A single tryptophan, set in a loop, stands out among the residues of this site on 15,16-dihydrobiliverdin:ferredoxin oxidoreductase from a Schekmanbacteria bacterium. The starting design is a helical minibinder of 76 residues.

Target: MNIDCTALIEEKLKERNITTEEITGIDADLLEKTVPNPDGGEDYTSYTWLRRSEKFRKICLGKGGNDSIGYGYAGTIFSDEKYDLPIFAYDIREIKGKILIVLDIKPVLRTDEYLAKYVEPLKKLHSEFSDLESKHLKATWTAEFRSGYGIHCMAEKEKEERVKEAFLSYLDLYLDFAEKAEPVPEETRKKIKEFMDYYTAVYKEKDPGAIHTIKLFGKDWAERHLEILF

Starting binder: MDIEELDKAIKIVEELLEKARRDELTDDDARLLAEIAVKYVPNTKYAVSVASYAEDFDDDAVEFALEMLRKVKRKL

This is the structural model for those sequences.
């Protein structure tokens, strides 16, 4: 797979003159750690690009793998506390000659006003990528967080350029939201914080990615790493 | 690896496939599939992909997991 999500996001942030800074107090082994691959061959490395900016309390961009097996990319961008930005989330990786894409801009409130501002614009964008049409999604623990206009697809390898276009288009829309965002009232910030606490608790409990992380890096590292993802 | 435990896991995934085909797969079923995949599928990339697959897709994910488990058994 020739899609470097971390590099693409970093480039886009620079193009938009979004200044980022390192989040301090993070153990270095949580930002980069290499372990023997249990299946043999080249070692497996986890990379975590972890920054903050005026509009984003956390930009957390994960990359895992090696040159032999390729890299998977998974990341999340969270709004600063003063704003009401949605959650930008993706998981993009090559599997058995196909490309898995999970890409969404997840609402943190569901009032009519909020949905009109942050979800309604996704409808048009989603329709432009109907060739990456999601298969039947199960009613799983993720369903309550979905915008309804994300991309959830196991794409053929020939669609790689379309997958990259979709990723960049959703990222551009998200960054447009951030550029226009203004601070919201304290009452609204409290509601968003309650949602974010719930969101974080559900993901820490139910995301099966933790099972894989424990297998590769051990329970202690996986628990510490999970804490920096949110 | 205990072949009897692997046979039990394969039977569980076969049952999950029937549930998926009836659109009856639950959150607990998807988690169980992910746990089985991580435990028995030695290729870390495939195990992660099966776990992610089970959460976002239907019987294709369960069929993929079953194929991988049967491949592991054939090597024993």

All structures and effects here come from computation, and none from experiment. Every mutation is in the binder. Each mutant is built on and compared with the template, the best design so far, and replaces it only by improving on it.

## Positions 35, 42 and 64

What does p.Glu35Asp + p.Pro42Ile + p.Phe64Leu do to the starting design? Predicted binding is reduced. In the template, Glu35 in helix 2 rests on target Ile211, loop residue Pro42 grazes target Asp39, and Phe64 in helix 4 covers target Ile95 and Lys96. Shorter side chains at 35 and 64 might loosen this packing, but the mutant cannot be placed reliably enough to tell.

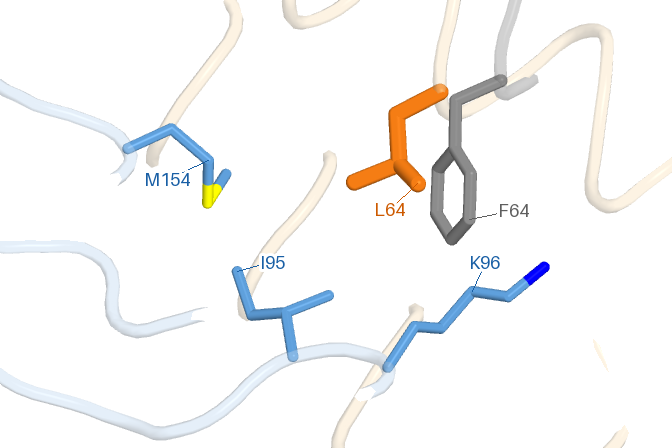
Close-up of p.Phe64Leu with target Ile95, Lys96 and Met154, showing the old side chain in gray, the new in orange and the target's residues in blue. Each close-up shows one of several predicted models, with close polar atoms joined by dashes; the text follows the consensus of the predictions, so the two can differ.

## Positions 38, 42 and 52

How does p.Val38Tyr + p.Pro42Asn + p.Ser52Arg fare? It is less likely to bind, by the model. Val38 in helix 2 lies against target Ile211 and Lys215, while Ser52 in helix 3 just reaches target Asp91. Both replacements are much bulkier and could crowd the interface, though the mutant's position is too uncertain to confirm this.

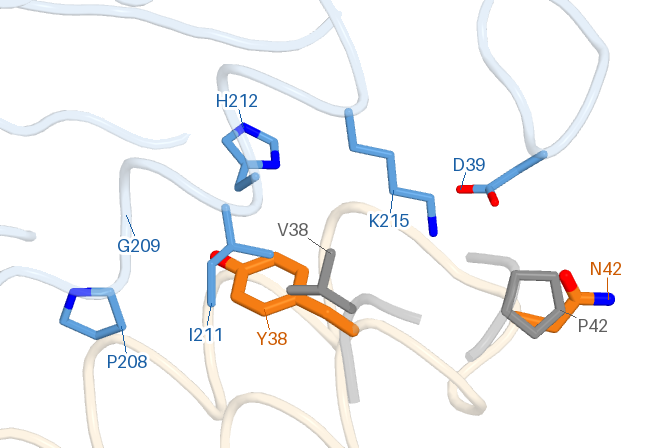
p.Val38Tyr + p.Pro42Asn with target Asp39, Ile211 and Lys215.

## Positions 25, 55 and 64

What follows from p.Leu25Pro + p.Glu55Asp + p.Phe64Met? Predicted binding is essentially unchanged, and the template stays. Loop position 25 lets go of target Lys138. In helix 3, Asp55 still lies against target Trp141 and Pro208, but loses a backbone hydrogen bond to Thr140 and sits near the like charge of Asp207. Flexible Met64 adds target Met154 to its contacts, perhaps offsetting these costs.

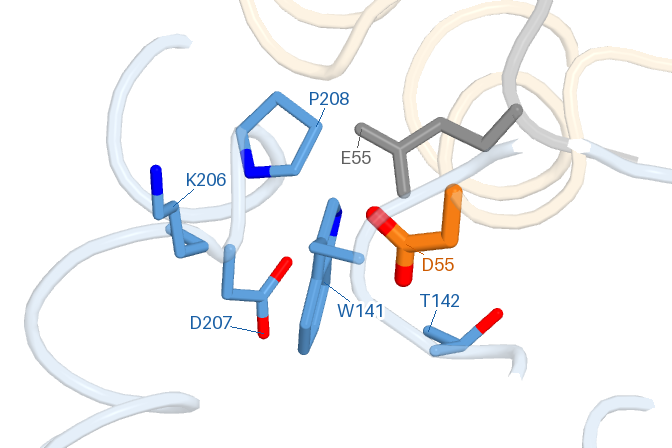
p.Glu55Asp with target Trp141, Asp207 and Pro208.

## Positions 45, 51, 55 and 58

What is the effect of p.Lys45Asn + p.Ala51Ile + p.Glu55Lys + p.Asp58Pro? The modelled interface improves greatly, and this mutant becomes the template. Lys55 turns an acid into a base, forming salt bridges with target Asp91 and Asp207, while its backbone bonds to Thr140 and Thr142.

Also in helix 3, Ile51 fills out against target Pro208 and His212, where alanine hardly reached, and Asn45 keeps a bond to the target's Ile69 backbone while losing one to Glu94. Pro58 in helix 4 settles on target Lys138 and Thr140, and binder Ser52 now bonds to target Asp91 and Arg93. Better charge matching and fuller packing probably both contribute.

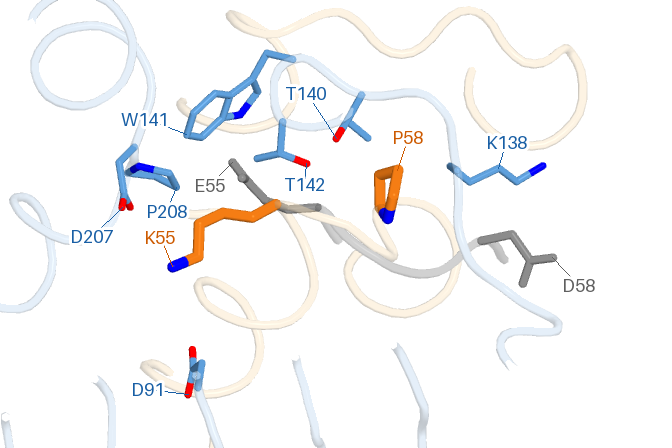
p.Glu55Lys + p.Asp58Pro with target Asp91, Lys138, Thr140 and Asp207.

## Positions 53, 55 and 57

How does the complex respond to p.Tyr53Leu + p.Lys55Phe + p.Phe57Ile? The combination is predicted to destabilize it. Phe55 keeps the packing on target Trp141 and Pro208 but cannot form salt bridges. Leu53 in helix 3 no longer reaches target Ile95, and loop residue Ile57 gives up target Leu100, His136 and Met154 while gaining Ser134. Any of these losses could contribute.

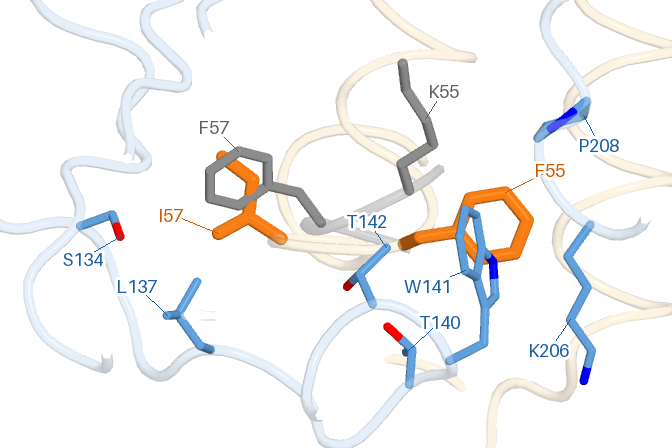
p.Lys55Phe + p.Phe57Ile with target Ser134, Leu137, Trp141 and Pro208.

## Positions 34, 48 and 60

What does the model make of p.Ala34Trp + p.Val48Tyr + p.Asp60Gln? Predicted binding is sharply reduced. Trp34 in helix 2 presses on target Pro208 and Ile211, which alanine only brushed, and Tyr48 in helix 3 reaches target Arg93 as well as His212. However, Gln60 in helix 4 loses a hydrogen bond to target His136, and binder Thr44 loses its bonds to target Asn37 and Asp39. The large rings may push neighbouring contacts apart.

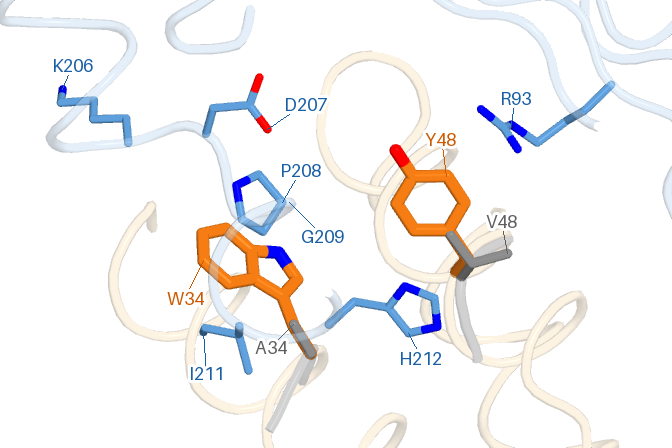
p.Val48Tyr + p.Ala34Trp with target Arg93, Pro208, Ile211 and His212.

## Positions 38, 46 and 58

Where does p.Val38Met + p.Tyr46Arg + p.Pro58Arg lead? The modelled interface deteriorates markedly. Met38 loses target Ile211 and a backbone bond to Lys215. In helix 3, Tyr46 lay across target Ile95 and Lys96, whereas arginine scarcely meets Ile95. Arg58 keeps target Thr140 but leaves Lys138. Both arginines replace rings that packed on target lysines, so charge repulsion may compound the lost packing.

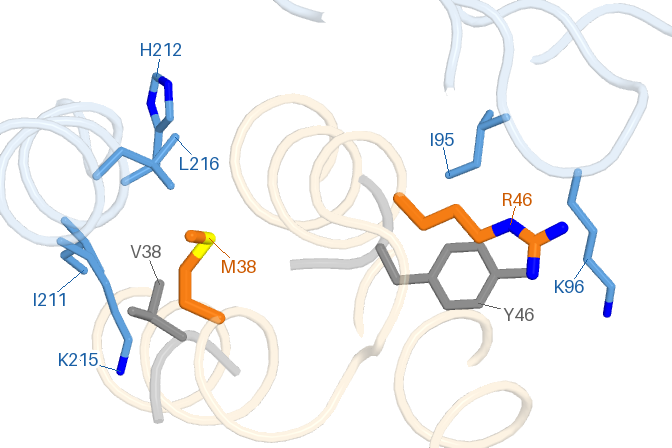
p.Val38Met + p.Tyr46Arg with target Ile95, Lys96, Ile211 and Lys215.

## Positions 34, 35, 45 and 49

What comes of p.Ala34Leu + p.Glu35Met + p.Asn45Thr + p.Ser49Asn? The set is predicted to be highly damaging. Leu34 packs on target Pro208 and Ile211, but Met35 finds no lasting partner. Thr45 leaves target Ile69 for Asp39, Tyr44, His212 and Leu216, and Asn49 in helix 3 trades target Ile95 for Arg93. This exchange of partners suggests that helix 3 has shifted.

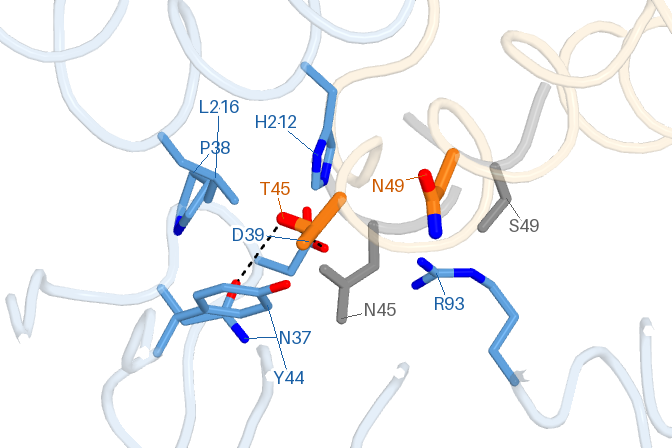
p.Asn45Thr + p.Ser49Asn with target Asp39, Tyr44, Arg93 and His212, the old binder laid onto the new pose.

## Positions 31 and 56

How does p.Arg31Met + p.Asp56Tyr compare? It is more likely to bind, by the model, and becomes the template. Met31 in helix 2 exchanges a hydrogen bond to the target's Glu205 backbone for nonpolar contact with Pro208 and Ile211. Tyr56 in helix 3 gives up a salt bridge to target Arg146 and a hydrogen bond to Thr142, but spreads over Val102, Leu137, Thr142 and His152, keeping the backbone bond to Lys138. Covering these surfaces seems worth more than the polar links lost.

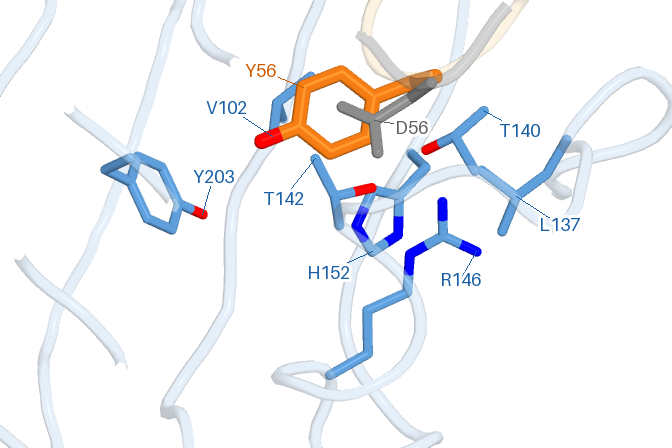
p.Asp56Tyr with target Val102, Leu137, Thr142, Arg146 and His152.

## Positions 42 and 55

What happens with p.Pro42Tyr + p.Lys55His? Predicted binding is much reduced. Tyr42, like proline, only skims target Asp39. His55 retains target Pro208 but loses Trp141, the Asp207 salt bridge and the backbone bonds to Thr140 and Thr142. Poor seating of position 55 is the likelier cause, although removing proline could also alter the binder's loop.

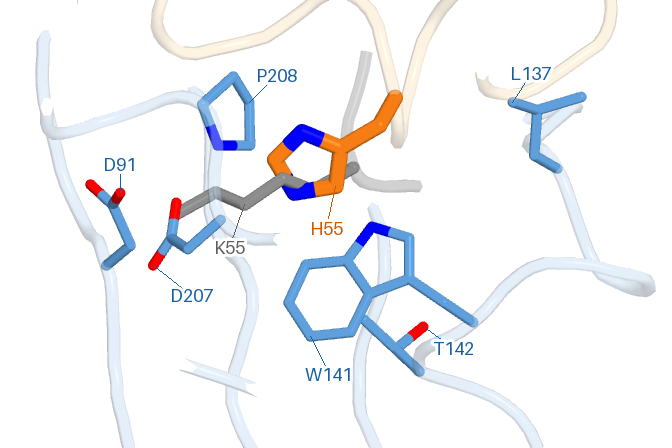
p.Lys55His with target Trp141, Thr142, Asp207 and Pro208.

## Positions 51, 52, 55 and 57

What is predicted for p.Ile51Asn + p.Ser52Gly + p.Lys55Phe + p.Phe57Met? The modelled interface deteriorates severely. Asn51 loses target His212, and Gly52 has no hydroxyl to offer target Asp91 and Arg93. Phe55 forfeits the salt bridge to target Asp207, while Met57 keeps only His152 and Cys153 from a broad target patch. Glycine may also weaken helix 3 itself.

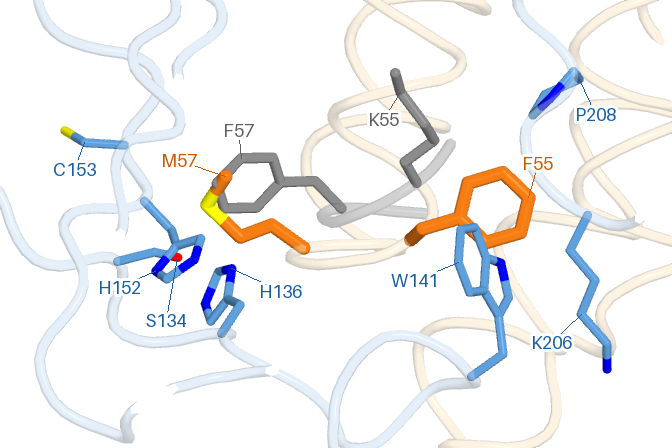
p.Lys55Phe + p.Phe57Met with target Trp141, His152, Cys153 and Pro208.

## Positions 27, 34, 44 and 67

How does p.Asp27Phe + p.Ala34Arg + p.Thr44Asn + p.Glu67Thr turn out? It is far less likely to bind, by the model, which finds no dependable placement for it. The mutations remove the salt bridges from Asp27 in helix 2 to target Lys206 and from Glu67 in helix 4 to target Lys96. They also enlarge position 34 and replace Thr44, which bonded to target Asp39 and His212 from helix 3. The individual effects cannot be separated.

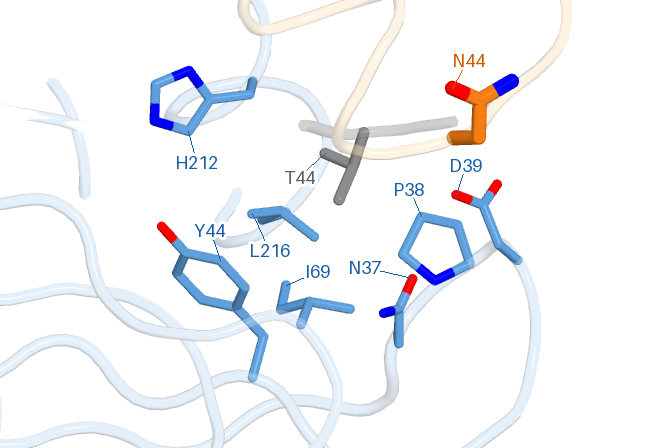
p.Thr44Asn with target Asp39, Tyr44 and His212.

## Positions 43 and 48

What difference does p.Asn43Lys + p.Val48Leu make? The pair is predicted to be tolerated, without gain, so the template stays. Loop position 43 remains on the fringe of target Asp39. Leu48 adds target Arg93 to its contact with His212, while binder Ser52 loses its bond to target Asp91. These small changes may cancel.

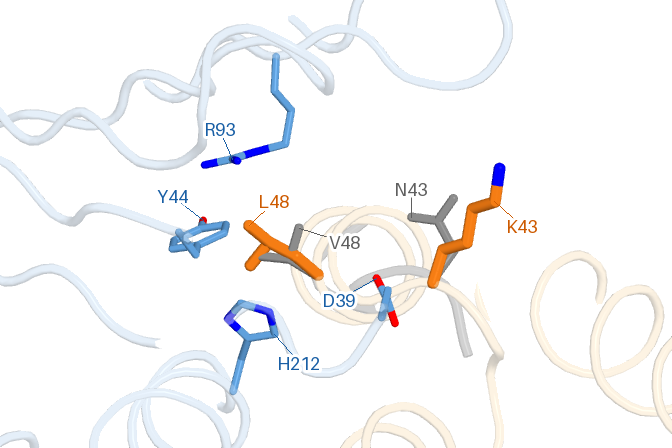
p.Val48Leu + p.Asn43Lys with target Asp39, Arg93 and His212.

## Positions 38, 45, 56 and 60

What results from p.Val38Ala + p.Asn45Leu + p.Tyr56Glu + p.Asp60Glu? These mutations are predicted to destabilize the complex. Ala38 loses its packing on target Ile211, His212 and Lys215. Leu45 cannot hydrogen-bond to the target's Ile69 backbone, and Glu60 drops the bond to target His136. Glu56 restores the salt bridge to target Arg146 and bonds to Thr142 and His152, but keeps only Val102 of tyrosine's packing. The polar gains apparently fail to repay the combined losses.

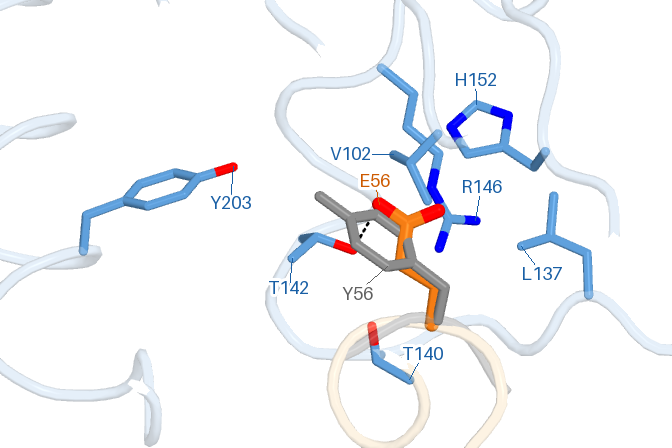
p.Tyr56Glu with target Val102, Thr142, Arg146 and His152.

## Positions 44, 57 and 64

How does the template take p.Thr44Pro + p.Phe57Leu + p.Phe64Tyr? Predicted binding is improved, and all three are carried forward. Pro44 loses threonine's bond to target Asp39 but nestles among Asn37, Pro38, Tyr44 and Leu216, with a backbone bond to His212. Proline often suits the start of a helix, which may help here. Tyr64 touches target Ile95 as well as Lys96. Leu57 holds only target His136, Leu137 and Cys153, so phenylalanine's wider reach appears dispensable.

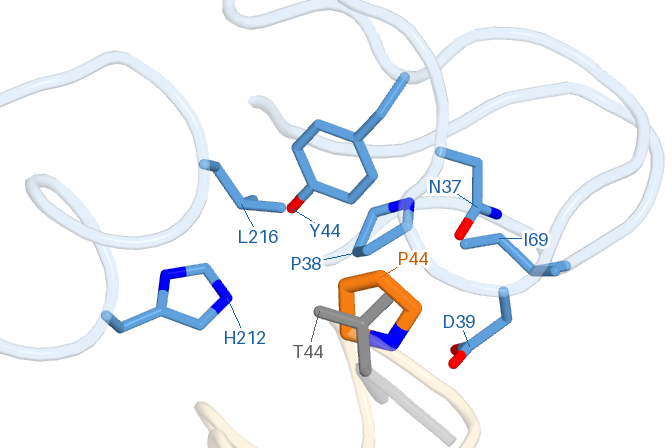
p.Thr44Pro with target Asn37, Pro38, Tyr44, His212 and Leu216.

## Positions 48, 49 and 71

What does p.Val48Ile + p.Ser49Ala + p.Lys71Asp bring? It is predicted to be advantageous and becomes the template. In helix 4, Lys71 sat near the like charge of target Lys96, and Asp71 turns that repulsion into a salt bridge. Ile48 keeps target Arg93 and His212 with a slightly larger side chain, while Ala49 adds target Arg93 to Ile95. The charge reversal is the clearest explanation, though it is not tested alone.

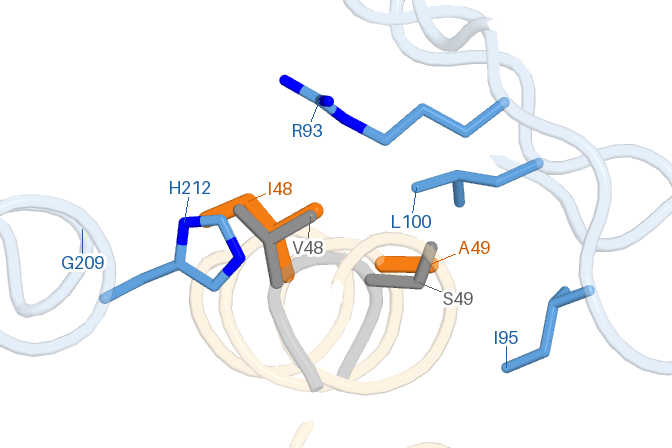
p.Val48Ile + p.Ser49Ala with target Arg93, Ile95 and His212.

## Positions 38, 53 and 55

What is the outcome of p.Val38Thr + p.Tyr53Met + p.Lys55Leu? Predicted binding is about unchanged, and the template stays. Thr38 retains only target Lys215, and Met53 swaps target Cys153 for Ile95 while keeping Leu100 and Met154. Leu55 loses the salt bridge to target Asp207 but preserves the packing on Trp141 and Pro208 and the backbone bonds to Thr140 and Thr142. That salt bridge therefore seems not to be essential in this setting.

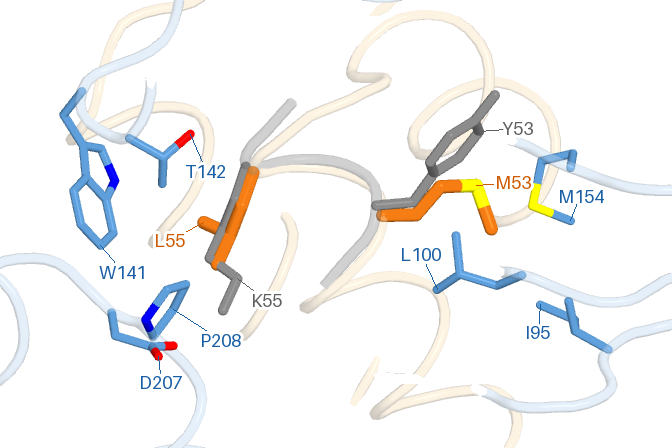
p.Lys55Leu + p.Tyr53Met with target Leu100, Trp141, Met154 and Asp207.

## What the predictions favor

The best design is the template completed by p.Val48Ile + p.Ser49Ala + p.Lys71Asp. Its interface is modelled with confidence, and it is predicted to be far more likely to bind than the starting design.

Final binder: MDIEELDKAIKIVEELLEKARRDELTDDDAMLLAEIAVKYVPNPNYAIAVISYAKYLPDDAVEYALEMLRDVKRKL

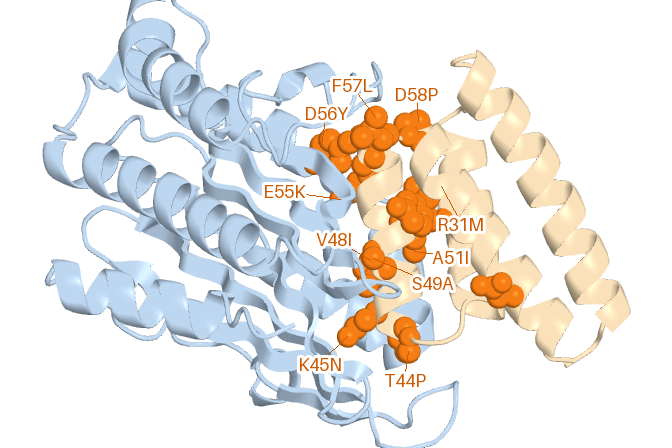
The whole final complex, with the target pale blue, the binder pale orange and side chains that differ from the start as orange spheres.

Mutations always came in groups, so each preference is an inference. Helix 3 carries the core of the interface. The predictions favor lysine at 55, lying along target Trp141 and Pro208 and pairing with Asp207, though leucine is tolerated. They favor tyrosine over an acid at 56, against target Val102 and His152. Along the same helix they prefer proline at 44, hydrogen-bonding asparagine at 45, tyrosine at 46, isoleucine at 48 and 51, alanine at 49, and serine at 52 facing target Asp91.

On the flanks, the model favors nonpolar Met31 and Val38 against target Ile211, Leu57 and Pro58 on the target loop bearing Leu137 and Lys138, and tyrosine at 64. Acids at 27, 60 and 71 complement target Lys206, Lys135 and Lys96.

The changes to avoid are those seen only in mutants with reduced predicted binding: enlarging Ala34, replacing Pro42 or Ser52, bulky residues at 38, tyrosine at 48, aromatic rings at 55, and arginine at 46 or 58 near the target's lysines.